The target is a DUF2322 family protein from Acidithiobacillaceae.

Target sequence: MTYQQGTTMSTTTLPNIDHVCKLLLYGGPLAQLQGELVKQPDQEISVAVLYQLALRHGVISPTAAREGLALLAAAGPAGDAGRAILERVLAEGDFLAVRVTR

Starting nanobody, numbered sequentially along the chain: ELQLVESGGGLVQAGGSLTVSCAASGFTVSTNVTGWSRQAPGKERELVAAITPGGATLYADTVKGRFTISRDNAKNTLYLQMNSLKPEDTAMYYCAKYEIVGYTVYIYWGQGTQVTVSG

In silico complex, binder last:
């Protein structure tokens, strides 16, 4: 019997965002609109990652934000807008709810 | 053949220090996002630290100020220096490489190295 090396691979497909115009981000004591992320060619990966976090976790918590930051770093500059949002979540301990606009 | 091989784990007393290493082959550490995650018994794997090609770093709040991620590009090796260790740092530590192709995320994991903090 021959054993393979211990390196494994996990994969995840980011959600389809063809229907997305922008993400609206709500947080704070009254669930107020805190910001938005518009789907533009240079921001598509940021939109897809944040949308995935919302789908998977319900809200973007600090735990979800750490997961997303590693992915956005791997995306390079296309991840910059998403990174800024998630860094704020971590710094403030906020939870962000996400609403998709078409 | 992409490989990630962790080493340097062991038993250390609380307050002590330990460095874990990840020897990489099949890709270049300095041009990829790489990092360390850990998994304690009964818990989910959590990101501990990551470093980008440009040298920017990310740390979990629970380790910030105590742990330092670094790399040696000549040896194609990733490091995690762990200082002021606490019993709650006890976990299997995994090296990771992150890659996005199109809309698919790939994360490559080593087999892990065990760090146990007593006291």
């Amino acid at each position: 019997m021959t054993y393979q090396q211990g390196t494994t691979m996990s994969t995840t497909t980011l959600p389809n965002i063809d229907h997305v115009c922008k993400l609206l981000l709500y947080g704070g004591p009254l669930a107020q609109l805190q910001g938005e992320l518009v789907k533009q060619p240079d921001q598509e990966i940021s939109v897809a990652v944040l949308y995935q976090l919302a789908l998977r976790h319900g809200v973007i918590s600090p735990t979800a934000a750490r997961e997303g930051l590693a992915l956005l770093a791997a995306a390079g500059p296309a991840g910059d807008a998403g990174r800024a949002i998630l860094e704020r979540v971590l710094a403030e301990g906020d939870f962000l709810a996400v609403r998709v606009t078409r | 053949e992409l490989q990630l091989v962790e080493s340097g784990g062991g038993l250390v007393q609380a307050g002590g220090s330990l460095t874990v290493s990840c020897a990489a082959s099949g890709f270049t550490v300095s041009t990829n996002v790489t990092g360390w995650s850990r998994q304690a018994p009964g818990k989910e794997r959590e990101l501990v630290a990551a470093i980008t090609p440009g040298g920017a770093t990310l740390y979990a709040d629970t380790v910030k100020g105590r742990f330092t991620i670094s790399r040696d590009n000549a040896k194609n090796t990733l490091y995690l220096q762990m200082n002021s260790l606490k019993p709650e740092d006890t976990a299997m530590y995994y090296c990771a490489k992150y890659e996005i192709v199109g809309y698919t995320v790939y994360i490559y994991w080593g087999q892990g190295t065990q760090v146990t903090v007593s006291g």

Every structure and binding outcome here comes from prediction, and nothing is measured.

The first design combines p.Ile100Val and p.Ile107Tyr in the binder's CDR3. Ile100 rests against target Leu71, Ala74 and Ala75, while Ile107 pairs its backbone with target Ser10. Predicted binding is essentially unchanged, so the starting nanobody remains the parent sequence. Val100 keeps the same partners and Tyr107 reaches target Leu71, but binder Val105 loses that residue, perhaps an even trade.

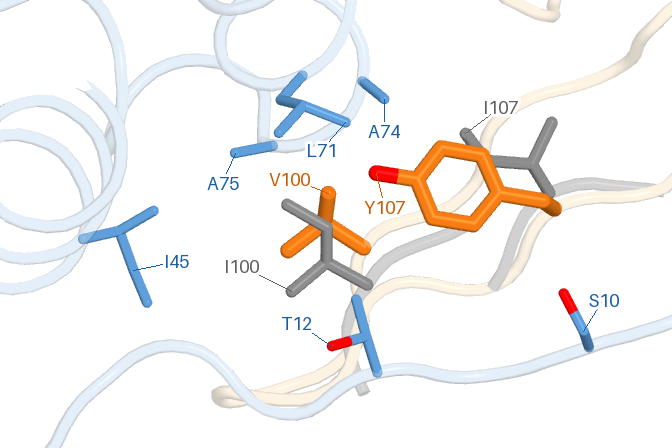
Edits p.Ile100Val and p.Ile107Tyr, old side chains gray and new orange, with target Ser10, Leu71, Ala74 and Ala75 in blue. Each close-up shows one of several predicted models, with close polar atoms joined by dashes; the discussion ignores those that don't recur across predictions.

Next, p.Val33Leu enlarges a CDR1 residue lying against target Ala73 and Ala74, and p.Thr104Leu replaces one that grazes target Thr12 and Thr13. The predicted loss is large. No reliable complex emerges, so contacts cannot explain it, though leucine may crowd the target helix.

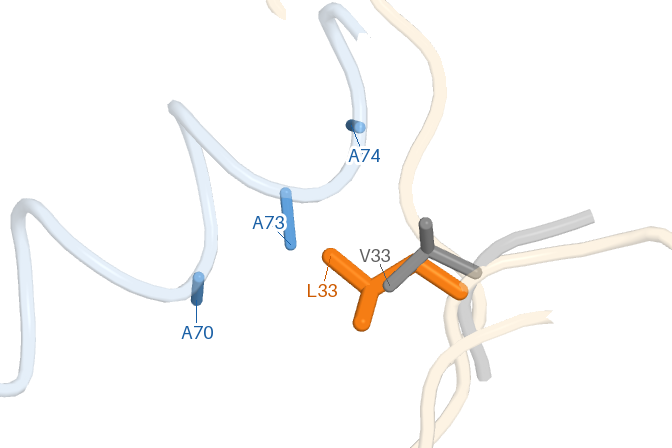
Edit p.Val33Leu beside target Ala70, Ala73 and Ala74.

Edits p.Tyr103Ile and p.Val105Asp alter residues that pair backbones with target Leu14 and Thr12, respectively. Tyr103 also nestles among target Leu14, Ile17, Ile45 and Ala48 and hydrogen-bonds to target Glu44; Val105 touches target Leu14 and Leu71. The pair is computed to be strongly unfavorable, leaving the binder's placement uncertain. Either removing the ring or burying a carboxylate could be responsible.

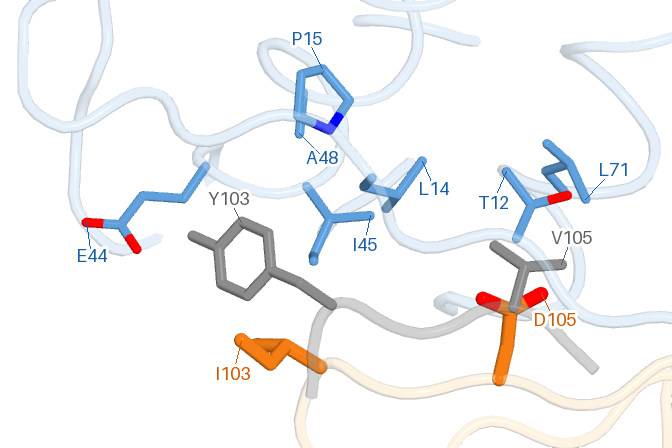
Edits p.Tyr103Ile and p.Val105Asp laid onto the parent pose, with target Leu14, Glu44, Ile45 and Leu71.

With p.Ile107Ser and p.Tyr108Asn, small polar residues replace those meeting target Ser10 and Met9. This is predicted to weaken binding. Both contacts survive, although binder Trp109 loses its hydrogen bond to Ser10. The smaller side chains probably bury less of the target strand.

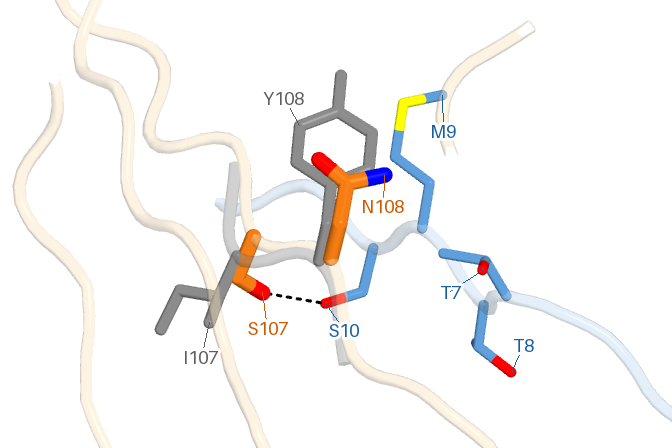
Edits p.Ile107Ser and p.Tyr108Asn along target Thr7 to Ser10.

In CDR2, p.Ala56Arg changes a residue with no steady partner, while p.Ile107Leu revisits the pairing with target Ser10. The result is a predicted gain, and both edits enter the parent sequence. Arg56 forms a salt bridge with target Glu87, despite lying near target Arg83, and Leu107 keeps the backbone bond. The charge pair is a plausible cause, but neither edit is tested alone.

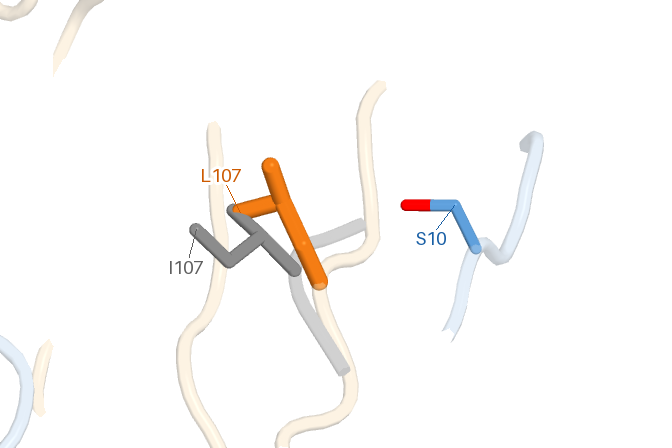
Edit p.Ile107Leu opposite target Ser10.

Then p.Arg56Ile replaces the partner of target Glu87, and p.Tyr103Ile replaces the ring between target Leu14 and Ile45. Binding is predicted to weaken sharply, with no dependable pose. Both designs containing Ile103 behave this way, suggesting that a branched aliphatic cannot stand in for tyrosine.

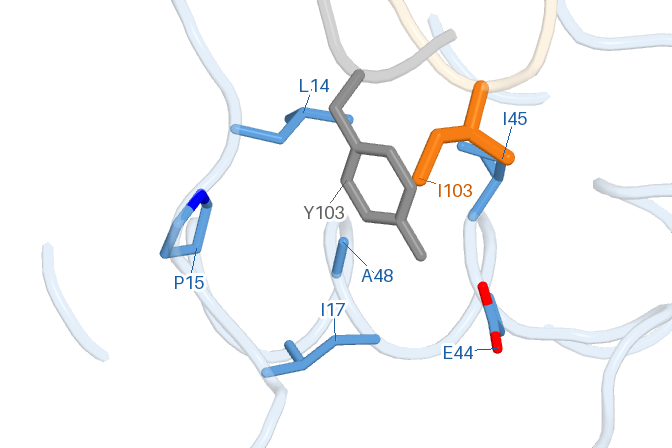
Edit p.Tyr103Ile laid onto the parent pose, among target Leu14, Ile17, Glu44 and Ile45.

Edits p.Leu107Tyr and p.Tyr108Asn return to the residues facing target Ser10 and Met9. The design is computed to be unfavorable. Tyr107 adds contact with target Leu71, and Asn108 still meets Met9. Since Tyr107 appeared in a neutral design and Asn108 in another loss, suspicion falls on the missing ring at 108.

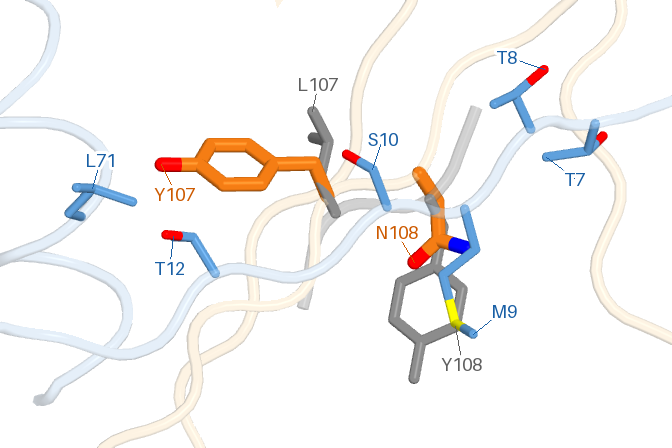
Edits p.Leu107Tyr and p.Tyr108Asn with target Met9, Ser10 and Leu71.

The next design joins p.Thr34Leu, at a CDR1 position without steady target contact, to p.Tyr108Trp, at the ring covering target Met9. It is predicted to strengthen binding and becomes the parent sequence. Trp108 spans target Thr7 and Met9, so the broader indole probably covers the strand better. Leu34 still has no steady partner, though it could help from within the fold.

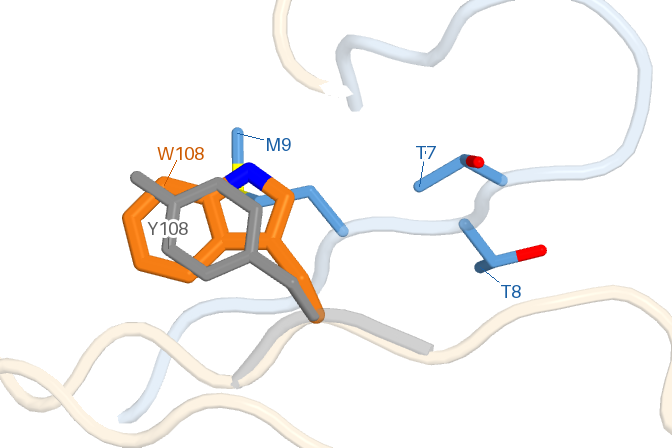
Edit p.Tyr108Trp beside target Thr7, Thr8 and Met9.

Now p.Thr52Tyr replaces a CDR2 residue that brushes target Ala73, and p.Ile100Leu reshapes one currently resting on target Leu71. The combination is computed to be favorable, and both edits are carried forward. Tyr52 lies against target Ala73 and Gly76 and hydrogen-bonds to the Ala73 backbone, while Leu100 reaches target Ile45, Ala74 and Ala75. Binder Val33 leaves the helix, and the binder's framework Glu44 gains a hydrogen bond to target Thr63 and a salt bridge to target Arg66. The benefit may come from this reseating as a whole.

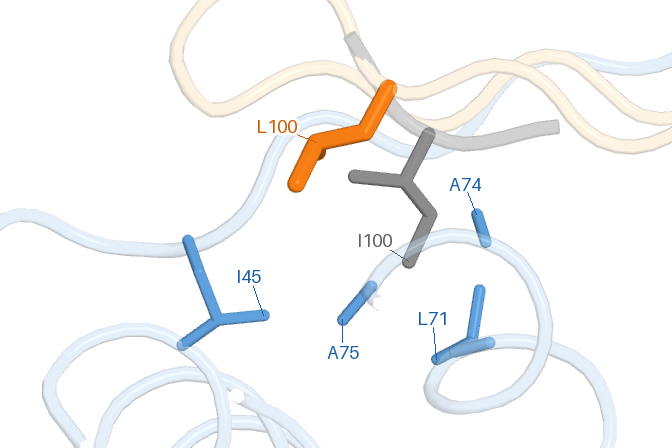
Edit p.Ile100Leu among target Ile45, Leu71, Ala74 and Ala75.

Edit p.Tyr52Phe removes the hydroxyl bonded to target Ala73, while p.Leu107Arg puts a charge opposite target Ser10. A large predicted loss follows. The pose shifts, Phe52 settles against target Leu69, Ala70 and Ala73, and binder Glu44 loses its partners. Arg107 hydrogen-bonds to target Thr12 but approaches the target's own Arg56, so repulsion may add to the cost.

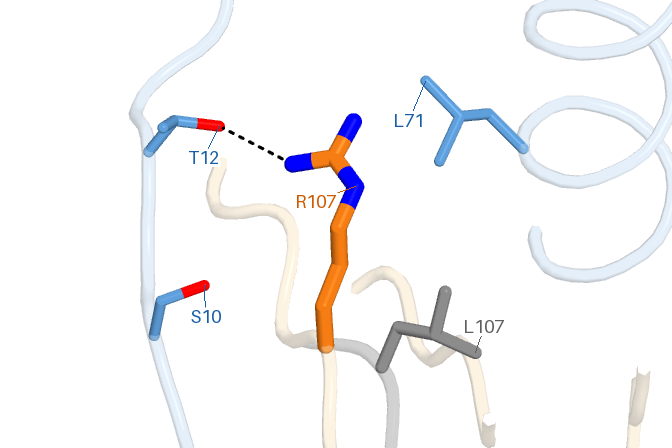
Edit p.Leu107Arg with target Ser10, Thr12 and Leu71.

The same positions, facing target Ala73 and Ser10, next receive p.Tyr52Phe and p.Leu107Tyr. This is computed to be strongly unfavorable. Tyr107 touches target Leu71, Phe52 again moves toward target Leu69, and binder Glu44 again disengages. With no added charge to blame, and Tyr107 apparently tolerated earlier, the Tyr52 hydroxyl looks important.

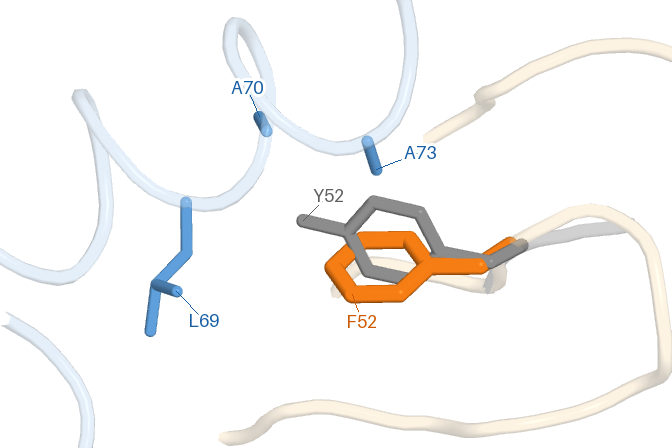
Edit p.Tyr52Phe with target Leu69, Ala70 and Ala73, the parent binder laid onto the new pose.

Edit p.Tyr52Thr reverts the residue lying over target Ala73 and Gly76, and p.Glu99Ile changes a CDR3 residue skimming target Ala74. Predicted binding weakens greatly. Thr52 and Ile99 make only glancing contact, and binder Glu44 loses its polar bonds. Binder Val33 returns to the helix, which apparently cannot compensate.

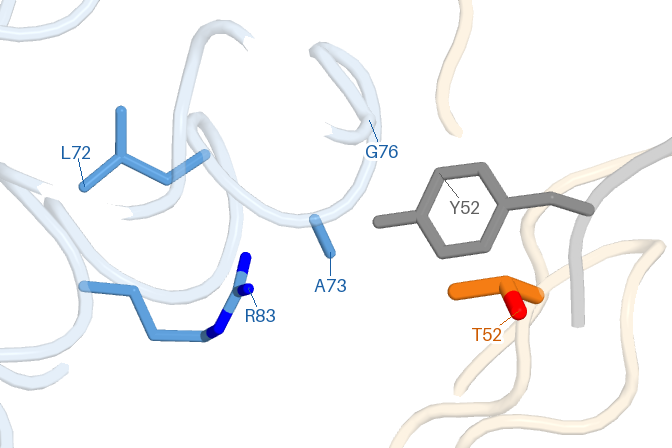
Edit p.Tyr52Thr near target Leu72, Ala73, Gly76 and Arg83.

Together, p.Tyr52Thr and p.Arg56Ala restore the original CDR2. In the parent sequence, Tyr52 bonds to target Ala73, and Arg56 now bridges to target Asp80. The predicted loss is large. Thr52 scarcely reaches Ala73, Ala56 has no steady partner, and binder Glu44 lets go. Every replacement of Tyr52 disrupts that framework contact, suggesting that the tyrosine helps set the binder's orientation.

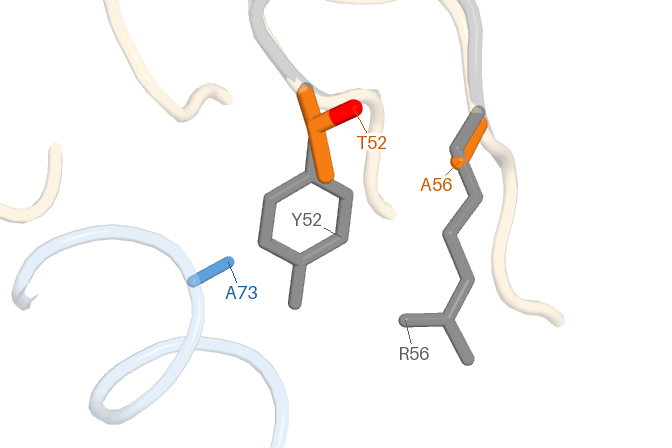
Edits p.Tyr52Thr and p.Arg56Ala with target Ala73, the parent binder laid onto the new pose.

Back in CDR3, p.Tyr98Phe alters the ring over target Ala70, Ala73 and Ala74, and p.Leu100Tyr enlarges the residue against target Ile45, Ala74 and Ala75. The design is computed to be highly unfavorable. Phe98 loses Ala70. Tyr100 reaches target Leu14 and hydrogen-bonds to the backbone of target Leu71, but binder Tyr103 loses target Ile17 and Ile45. The new ring may be competing for Tyr103's space.

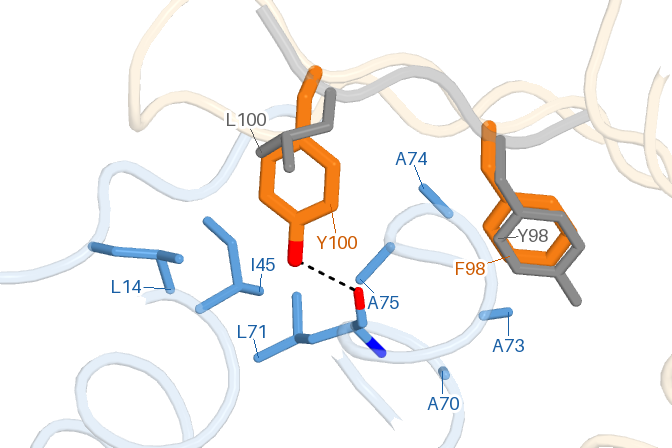
Edits p.Tyr98Phe and p.Leu100Tyr with target Leu14, Ile45, Ala70, Leu71 and Ala74.

Edits p.Tyr98Asn and p.Tyr103Val replace the ring on the target's helical alanines and the ring between target Leu14 and Ile45. They are predicted to weaken binding severely, and the binder cannot be placed with confidence. Lost aromatic surface is a likely cause, consistent with the other Tyr103 replacements.

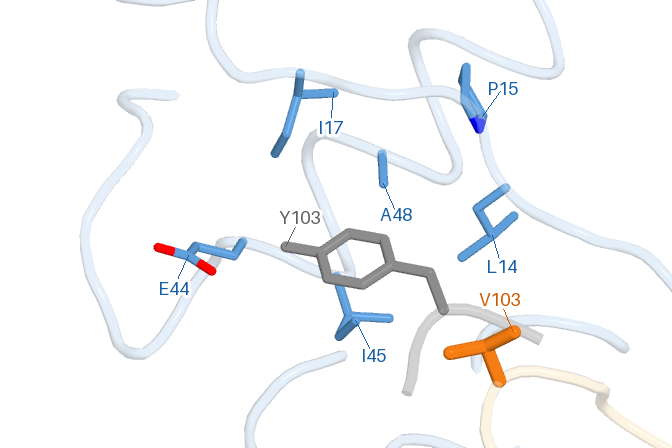
Edit p.Tyr103Val laid onto the parent pose, among target Leu14, Ile17, Glu44 and Ile45.

Edit p.Leu100Pro changes the residue touching target Ile45, Ala74 and Ala75, alongside p.Leu107Phe opposite target Ser10. The outcome is a large predicted loss. Phe107 adds target Ala70 and Leu71, but Pro100 only grazes Ala74, and binder Tyr103 loses target Ile17, Glu44 and Ile45. Proline probably distorts the loop that presents Tyr103.

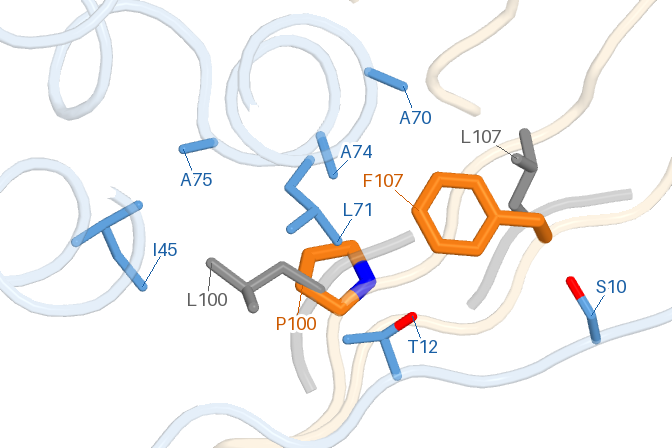
Edits p.Leu100Pro and p.Leu107Phe with target Ser10, Ile45, Ala70, Leu71 and Ala74.

The best design overall carries p.Thr34Leu, p.Thr52Tyr, p.Ala56Arg, p.Ile100Leu, p.Ile107Leu and p.Tyr108Trp. Its interface is confidently modelled, with a large predicted gain over the start.

Final sequence: ELQLVESGGGLVQAGGSLTVSCAASGFTVSTNVLGWSRQAPGKERELVAAIYPGGRTLYADTVKGRFTISRDNAKNTLYLQMNSLKPEDTAMYYCAKYELVGYTVYLWWGQGTQVTVSG

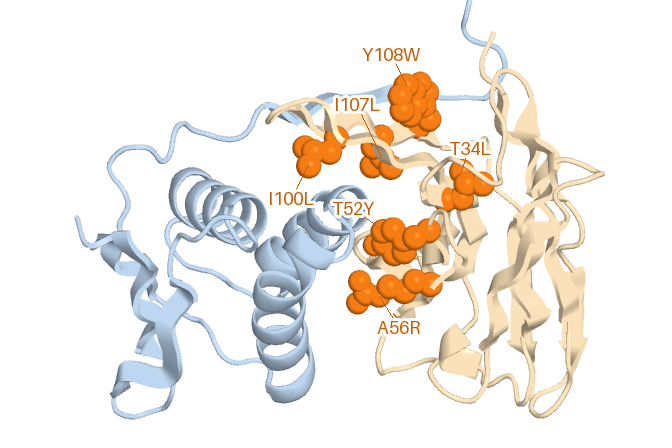
The whole final complex, with the target pale blue, the binder pale orange and side chains that differ from the start as orange spheres.

The predictions favor a binder that pairs its backbone, at 103, 105, 107 and 109, with target Leu14, Thr12, Ser10 and Thr8. Around that pairing they favor Tyr103 in the hydrophobic patch beside target Glu44, a nonpolar Val105 and a broad aromatic at 108 over target Met9. Position 107 seems less particular, with leucine in the best design. Against the target's alanine-rich helix, they favor Tyr98, a medium aliphatic at 100, and Tyr52 with its hydroxyl on the backbone of target Ala73. Binder Arg56 and Glu44 add salt bridges to target Asp80 and Arg66.

Because the edits come in pairs, these individual preferences remain inferences. The predictions argue against stripping the rings from 103 or 108, removing the hydroxyl at 52, placing tyrosine or proline at 100, and putting aspartate at 105 or arginine at 107. New contacts do not appear to pay when Tyr52 or Tyr103 loses its hold.